Client: The target is a DUF1492 domain-containing protein from Halanaerobiaceae, possibly just one domain of it: MTIKAGLDNSVFRFVEHELYNYQETIKDLKEINHDDIETKSSGNLLPYDRYSSNRSYPWGSSTEDCGIDLITNKIAYRMKRTIEAIGRAKKRLDDEKKELFRLKYQKGMSWQQITIEINISRRTYYRWRDEIVYITAEEMGLC

The starting nanobody, numbered sequentially along its chain, is: QVQLQESGGGLVQPGGSLRLSCAASGTDIELNEMGWYRQAPGKERELVASISVFGDADYAESVEGRFTISRDNVKNTLYLQMNSLKPEDTAMYYCRDEDTLSWGQGTQVTVSS

A model of the two together, with the target as the first chain:
């Protein structure tokens, strides 16, 4: 059990994973919504694996209709909540930490590239990274 | 390269309306939070309205009920509909992409008799 930024290490890694996938999560949710409710008759939309494979659903209490539509709705709801939590976290950041968020999690730049780009020390980079992750964890309800 | 180009500003009488446009290129505004800011003479630039990736809008208290932010994802264009304009709304208005932190050059809105 390892603590990073005041978080359990597994929580820290999970939050960073969601931060890295933020724009892809938005795209995925928009594709689900854009397909409209009528396309559910085609039946077999595959949920995003990390949302479907790890969820505890009430499969045992279900009717004939608990299949793809129930799973799709729960996945879309979770995607929306994740996107909203990250959005709230971003609003709590000043511009310098928003820029770190963008360069690290959206553009995928390394700490070496970022420290040169925005002229900060490696120590400052990790301090701001940890603050971004902690604020995001709070908005996600994970601390 | 992200480019944001505002248009639609001008001179208008109190109580009038204007619609500002912000044409975006080099970024997909449907994936980003977008905002309108304004800067009156002698004041700091302030947020007027923002729109989330879901289309949820937030407004400054001073403009709530009078201004409406929206976007057209097909045209990749952000809008600000400004109604019931007051002299206090006189400012340079700027479009911002909150994810790329990019700014437009601004469009002047002047509300005077």
């Amino acid at each position: 059990m390892t603590i990073k930024a005041g978080l359990d290490n597994s929580v820290f890694r999970f939050v960073e994973h969601e931060l890295y996938n933020y724009q892809e999560t938005i795209k995925d949710l928009k594709e689900i919504n854009h397909d409209d409710i009528e396309t559910k008759s085609s039946g077999n939309l595959l949920p995003y694996d990390r949302y479907s494979s790890n969820r505890s659903y009430p499969w045992g209490s279900s009717t004939e209709d608990c299949g793809i539509d129930l799973i799709t709705n729960k996945i879309a709801y979770r995607m929306k909540r994740t996107i909203e939590a990250i959005g709230r976290a971003k609003k709590r950041l000043d511009d310098e930490k928003k820029e770190l968020f963008r360069l690290k999690y959206q553009k995928g730049m390394s700490w070496q590239q970022i420290t040169i780009e925005i002229n900060i020390s490696r120590r400052t980079y990790y301090r701001w990274r940890d603050e971004i992750v902690y604020i995001t964890a709070e908005e996600m309800g994970l601390c | 390269q992200v480019q944001l180009q505002e248009s639609g500003g001008g001179l208008v009488q109190p109580g009038g309306s204007l619609r500002l446009s912000c044409a975006a290129s080099g970024t997909d505004i449907e994936l980003n939070e977008m905002g309108w800011y304004r800067q009156a003479p002698g004041k700091e630039r302030e947020l007027v309205a923002s729109i989330s990736v879901f289309g949820d809008a937030d407004y400054a208290e001073s403009v709530e009920g009078r201004f409406t932010i929206s976007r057209d994802n097909v045209k990749n264009t952000l809008y600000l509909q400004m109604n019931s304009l007051k002299p206090e709304d006189t400012a340079m208005y700027y479009c911002r992409d909150e994810d790329t932190l990019s700014w437009g050059q601004g469009t002047q809105v002047t509300v005077s008799s």

Consultant: None of these binders has been made or tested, so every structure and binding effect here is a prediction.

Client: Could Leu31Ala, Val53Ala and Arg96His together strengthen the nanobody's hold on the target?

Consultant: No, they likely reduce binding sharply. At the start, Leu31 in CDR1 rests against the target's Lys27. Val53 in CDR2 meets target Ile26 and makes a backbone hydrogen bond to Lys30, while Arg96 in CDR3 forms a salt bridge with target Asp95. The mutant has no reliable placement. Shrinking hydrophobic side chains and giving up a dependable positive charge could both hurt, but their effects can't be separated.

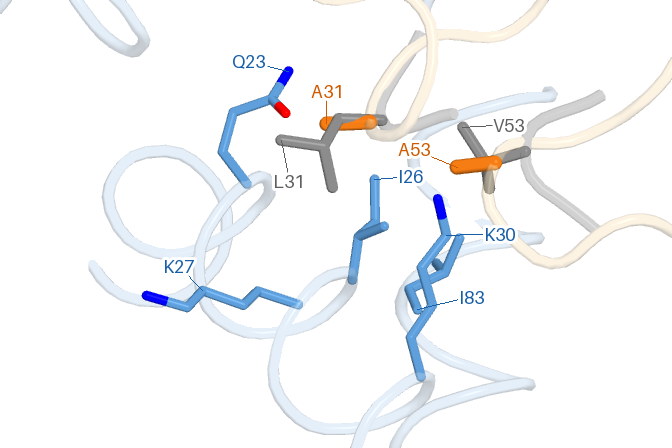
Val53Ala and Leu31Ala are shown near target Ile26, Lys27 and Lys30, with old side chains gray, new ones orange and target residues blue. Throughout, dashed lines are the polar contacts of just the one model drawn; the description keeps to bonds found in a majority of the models.

Client: Should I prioritize Glu33Trp when choosing which binders to make?

Consultant: There's no particular reason to; predicted binding is about the same. Glu33 in CDR1 pairs with the target's Lys91. Tryptophan gives up that salt bridge, but lies against Gly87 and Lys91 and hydrogen-bonds to Tyr22, apparently an even trade. We keep the starting design.

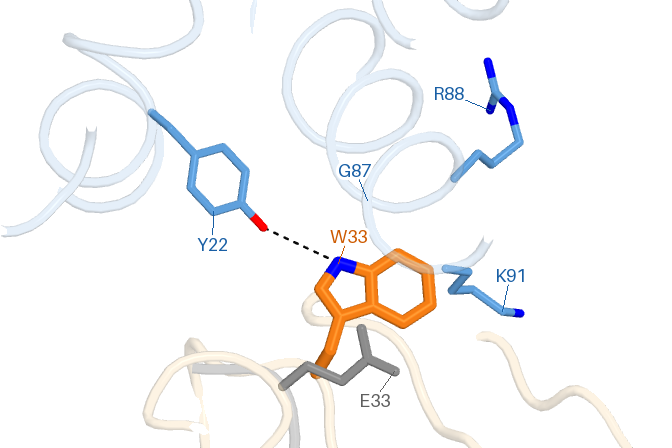
Glu33Trp is shown with target Tyr22, Gly87 and Lys91.

Client: I'm thinking about Val53Tyr, Asp99Glu and Leu101Tyr. Worth it?

Consultant: Probably not; binding is predicted to fall a long way. In CDR3, Asp99 forms a salt bridge with target Lys90, and Leu101 leans on target Lys98 and Glu99. With these residues and Val53 all enlarged, no convincing complex emerges. Crowding is plausible, though I can't say where.

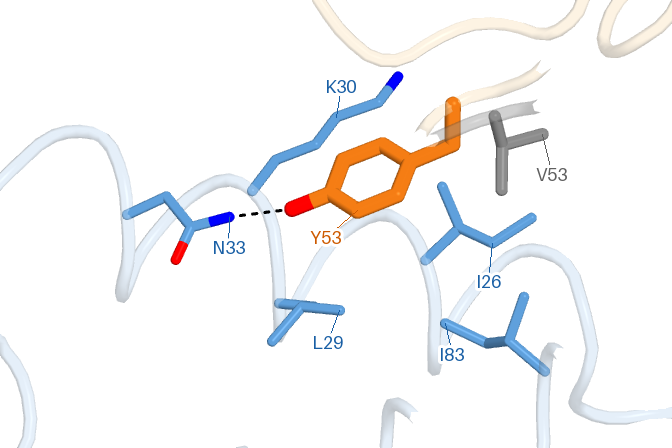
Val53Tyr is shown beside target Ile26, Leu29 and Lys30.

Client: Could Val53Ile alone boost binding?

Consultant: No, it likely weakens it. Isoleucine is just as suited to hydrophobic surroundings and only one carbon larger, yet the fit against target Ile26 and Lys30 gives way to an uncertain placement. I infer that this position has little room to spare.

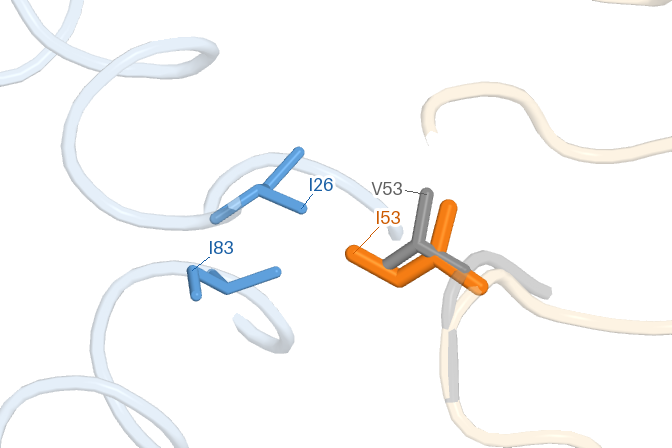
Val53Ile is shown with target Ile26 and Ile83.

Client: Should Ser50Asp, Val53Trp and Phe54Asp go high on my list?

Consultant: No, deprioritize that set; predicted binding drops steeply. All are in CDR2. Ser50 has no steady contact, but Phe54 nestles among the target's Leu29, Lys80, Ile83 and Glu84. The mutant finds no dependable binding position. Aspartate would put a negative charge beside hydrophobic residues and Glu84, and tryptophan may crowd position 53, though neither is tested alone.

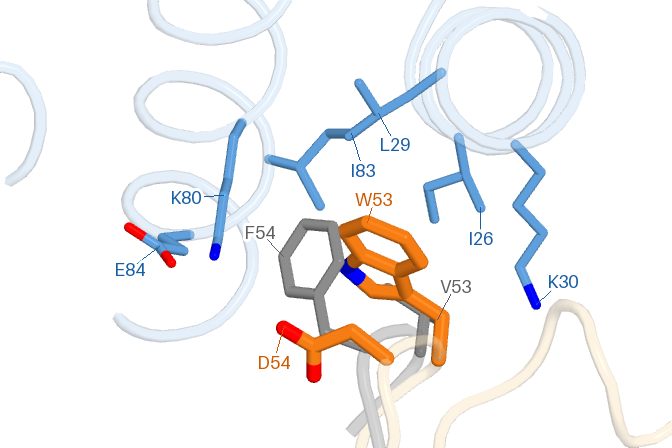
Val53Trp and Phe54Asp are shown among target Ile26, Leu29, Lys80, Ile83 and Glu84.

Client: What about Ser50Arg by itself? Worth it?

Consultant: Probably not; weaker binding is expected. Serine has no lasting contact to lose, and the arginine version can't be placed with confidence, so the contacts don't explain this. A long, charged side chain may simply not fit there.

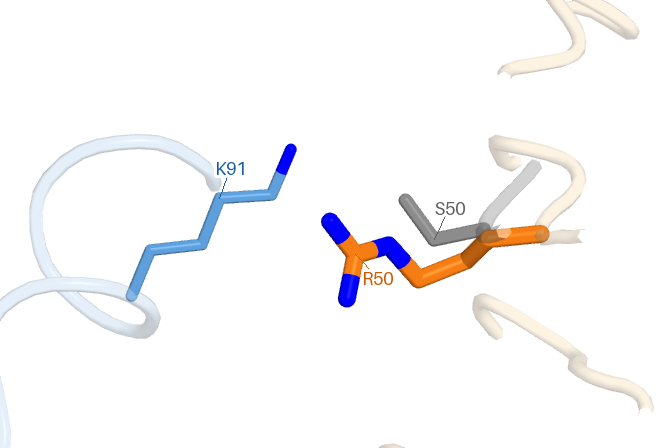
Ser50Arg is shown near target Lys91.

Client: Could Thr100Gln improve the binder's grip?

Consultant: Yes, it likely boosts binding. Thr100 in CDR3 only grazes the target's Arg102, whereas the longer glutamine also brushes Gln23 and Gln106. Its polar amide may suit those polar neighbors. Still, the contacts are light and the binder's Arg96 loses its salt bridge to Asp95, so the explanation is incomplete. This becomes the current lead.

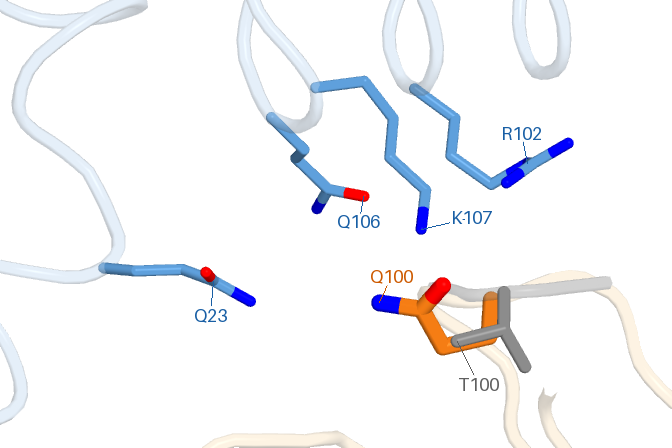
Thr100Gln is shown with target Gln23, Arg102 and Gln106.

Client: On that lead, should I prioritize Phe54Tyr, Gln100Glu and Leu101Ile?

Consultant: No, move them down; a large loss of binding is predicted. They add a hydroxyl at the partly hydrophobic site around target Leu29 and Ile83, put a charge on position 100, and shift the branching of the side chain that meets target Lys98 and Glu99. Each looks conservative, but together they leave no trustworthy complex, and I can't single one out.

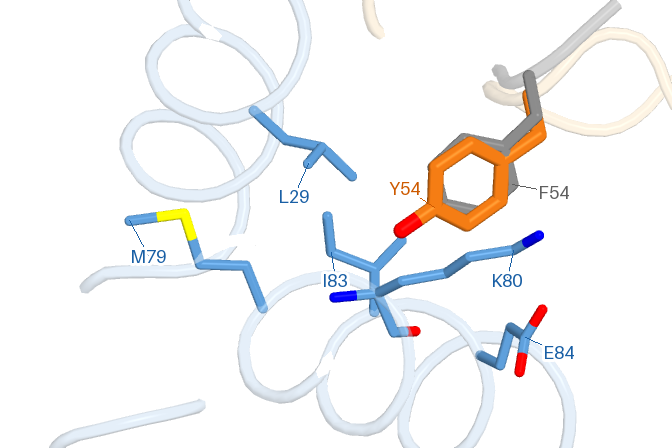
Phe54Tyr is shown among target Leu29, Lys80, Ile83 and Glu84.

Client: I'm considering Leu31Met with Phe54Leu. Is that worthwhile?

Consultant: Probably, yes. A gain in binding is predicted. In the current lead, Leu31 touches target Ile26 and Lys27; methionine keeps those and reaches Lys30, perhaps because its flexible chain can lie along the lysines' hydrocarbon stems. Leu54 retains target Lys80, Ile83 and Glu84 but lets go of Leu29. The pair wins even though the binder's Asp56 now sits near the like-charged Glu84. Both mutations join the current lead, with the credit shared.

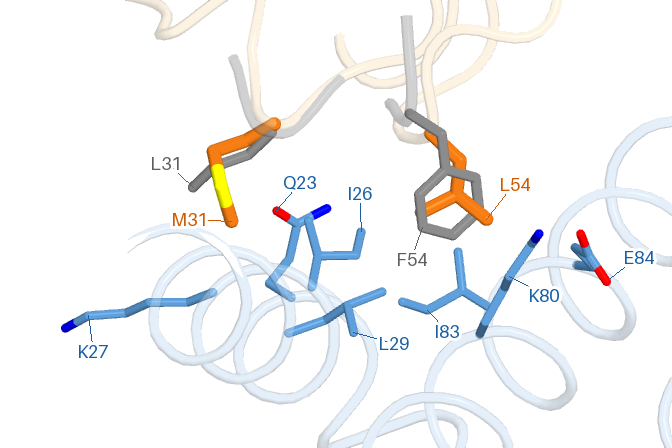
Phe54Leu and Leu31Met are shown with target Ile26, Lys27, Lys80, Ile83 and Glu84.

Client: Could Ala57Thr add anything?

Consultant: No, binding likely stays level. Neither residue at this CDR2 position keeps contact with the target. Elsewhere, target Lys30 loses its salt bridge with the binder's Glu30 and its contact with Met31, without an evident cost. Ala57 stays.

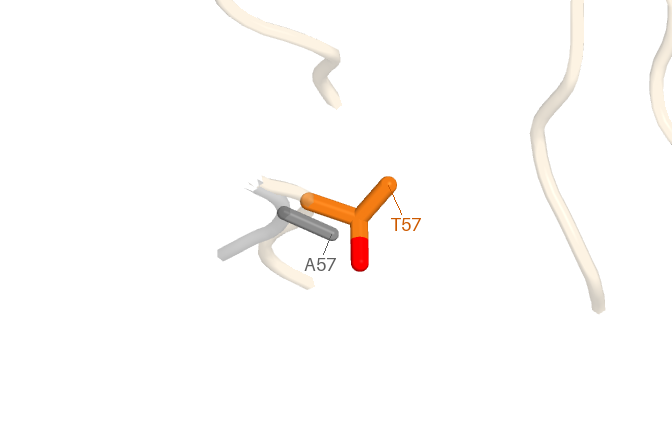
Ala57Thr is shown with no target residue close enough to draw.

Client: Should I give priority to Val53Pro, Glu98Asp and Leu101Val?

Consultant: Yes, prioritize them; predicted binding rises greatly. Pro53 preserves valine's contact with target Ile26 and the backbone hydrogen bond to Lys30, and its compact ring may steady the loop. In CDR3, Glu98 has no stable partner, but the shorter Asp98 settles against the target's Lys98 and forms a salt bridge. Leu101 lies along target Lys98, Glu99 and Arg102, whereas valine meets Asp95 and Lys98. Leu54 also shifts, gaining target Leu29 and leaving Lys80 and Glu84. The new salt bridge is an attractive explanation, but this step doesn't isolate it. All three enter the current lead.

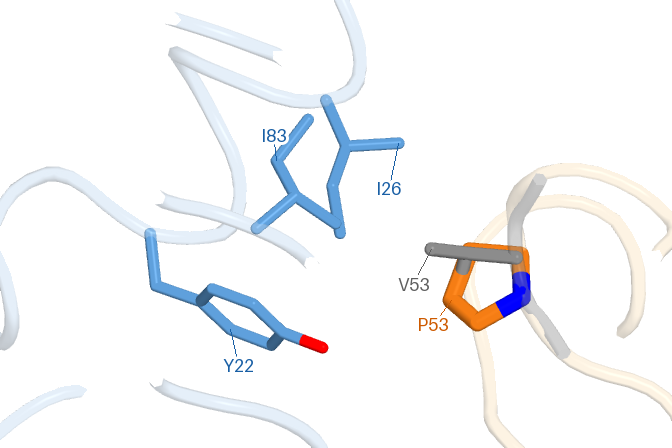
Val53Pro is shown with target Tyr22, Ile26 and Ile83.

Client: How about Glu30Asp with Asp56Asn? Worth making?

Consultant: Not for binding; no real change is expected. In CDR1, Asp30 keeps the salt bridge to target Lys30 but lacks glutamate's snug contact with it. In CDR2, Asn56 removes the like-charge pairing with target Glu84 and only skims that residue, while Leu54 regains Lys80. These effects may cancel or may all be small. The current lead stands.

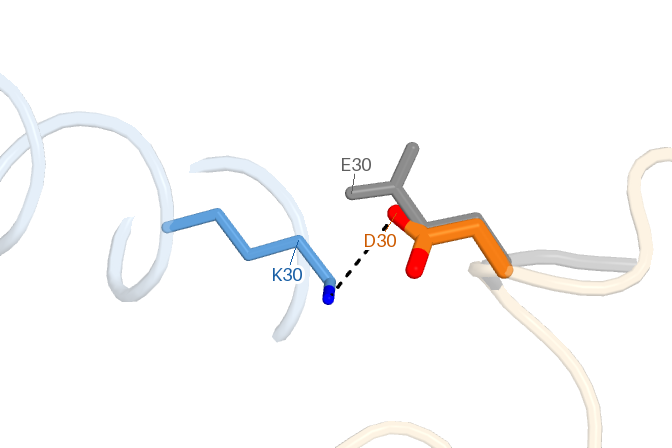
Glu30Asp is shown beside target Lys30.

Client: Could Asp98Gln tighten binding?

Consultant: No, it likely weakens it severely. Neutral glutamine loses the salt bridge and hardly reaches the target's Lys98. The binder's Val101 also loses that lysine, and Met31 loses target Lys30. Arg96 no longer sits near the like-charged Lys98, but that evidently doesn't compensate. As a single mutation, this is good evidence that the short acidic side chain helps anchor the current lead.

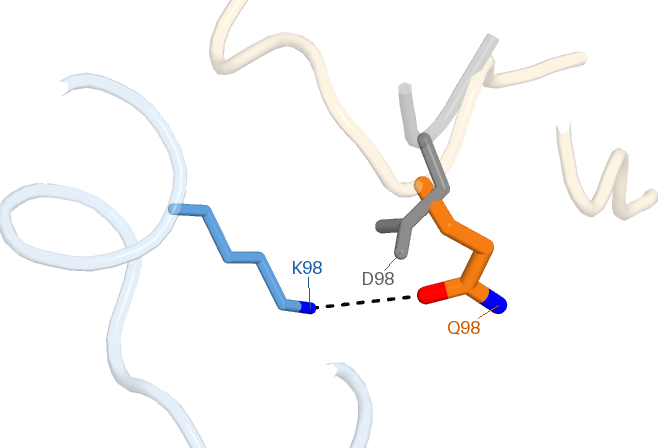
Asp98Gln is shown beside target Lys98.

Client: Should I prioritize Glu30Leu, Met31Arg and Leu54Phe?

Consultant: No, set them aside; binding is predicted to be much weaker. Leu30 has only a backbone hydrogen bond to target Lys30 in place of the salt bridge and side-chain contact. Met31 spans target Gln23, Ile26, Lys27 and Lys30, but arginine keeps only Lys27. Phe54 holds target Leu29 and Ile83 and adds Lys30, and the binder's framework Arg71 is no longer close to that lysine. I suspect that removing an acid and adding a base suits this lysine-rich stretch poorly, though the mutations aren't separated.

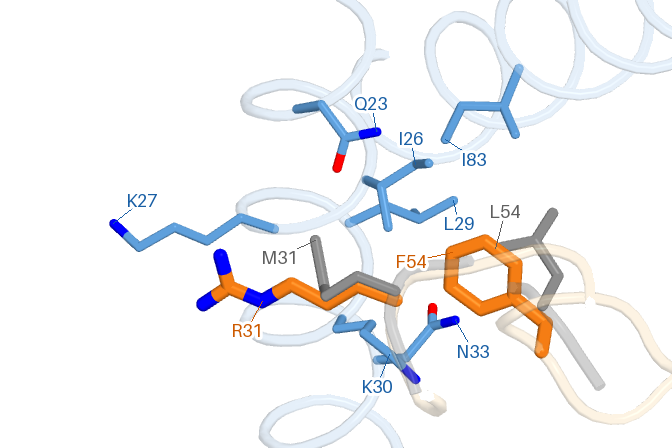
Leu54Phe and Met31Arg are shown with target Ile26, Lys27, Leu29, Lys30 and Ile83.

Client: I'm weighing Pro53Asp, Asp98Glu and Asp99Ser. Worth it?

Consultant: Probably not; expect a large fall in binding. They put a charge against target Ile26, lengthen the acid paired with target Lys98, and remove the acid paired with Lys90. No credible binding arrangement remains, and any of them could contribute.

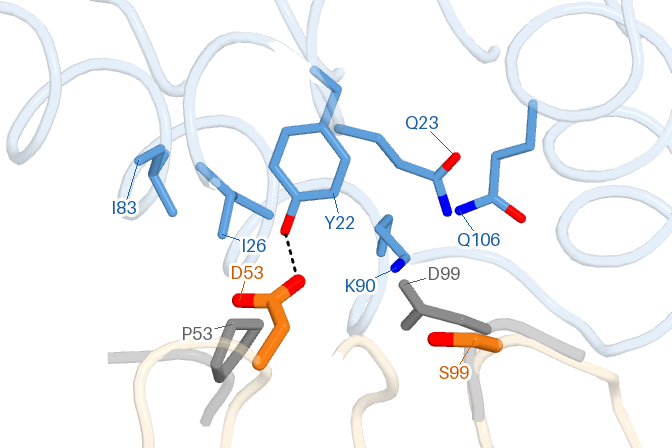
Pro53Asp and Asp99Ser are shown with target Ile26, Ile83 and Lys90.

Client: Could Leu54Phe, Asp99Glu and Val101Ile boost binding?

Consultant: No, they likely reduce it greatly. Leu54 sits against target Leu29 and Ile83, Asp99 pairs with Lys90, and Val101 meets Asp95 and Lys98. Each replacement keeps the chemistry but adds size, and the binder's placement becomes uncertain. That suggests a close fit, without showing which position is the limit.

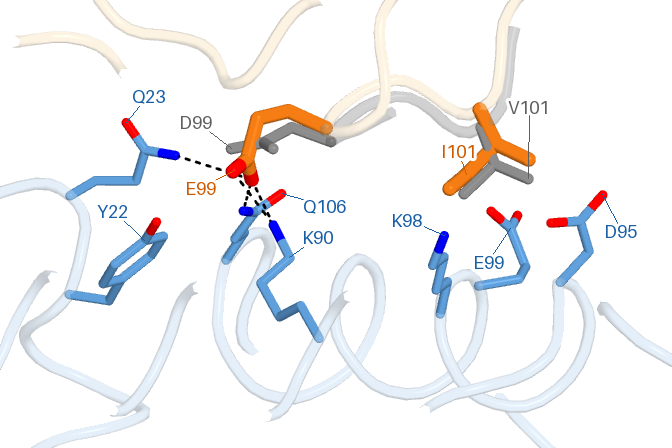
Asp99Glu and Val101Ile are shown with target Lys90, Asp95 and Lys98.

Client: Which design comes out best overall?

Consultant: The one carrying Leu31Met, Val53Pro, Phe54Leu, Glu98Asp, Thr100Gln and Leu101Val. It is predicted to bind far better than the start, with a confidently modelled interface: QVQLQESGGGLVQPGGSLRLSCAASGTDIEMNEMGWYRQAPGKERELVASISPLGDADYAESVEGRFTISRDNVKNTLYLQMNSLKPEDTAMYYCRDDDQVSWGQGTQVTVSS

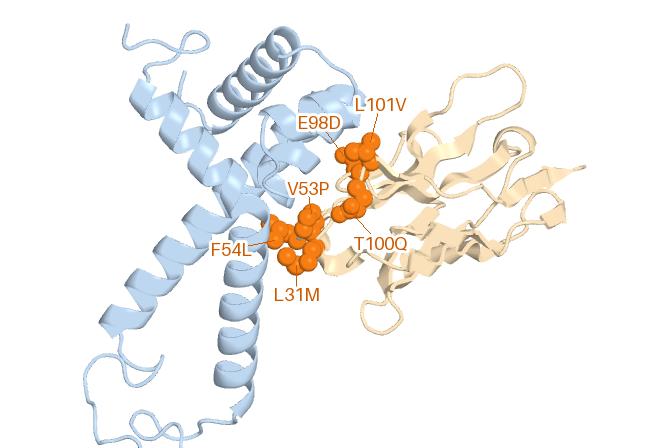
The final complex shows the target in pale blue and the binder in pale orange, with side chains that differ from the start as orange spheres.

Client: So what does this target want from a binder?

Consultant: The predictions favor acids facing the lysines on its helices. The clearest case is the binder's Asp98 with target Lys98. The binder's Asp99 pairs with Lys90, Glu30 with Lys30, and Glu33 and Asp58 with Lys91, although tryptophan does about as well at 33 in the starting design. Arg96 supplies the opposite charge for target Asp95, a pairing present again in the final model.

They also favor modestly sized hydrophobic side chains: flexible Met31 along target Ile26 and the neighboring lysines, compact Pro53 against Ile26, Leu54 at Leu29 and Ile83, and Val101 beside Asp95 and Lys98. These arrive in combinations, so their individual contributions are uncertain. Glutamine is preferred to threonine at 100.

The predictions argue against enlarging position 53, putting arginine at 50 or swapping Asp98 for neutral glutamine. More tentatively, they disfavor charges at 31, 53 and 54, and combinations that add bulk at 99 and 101.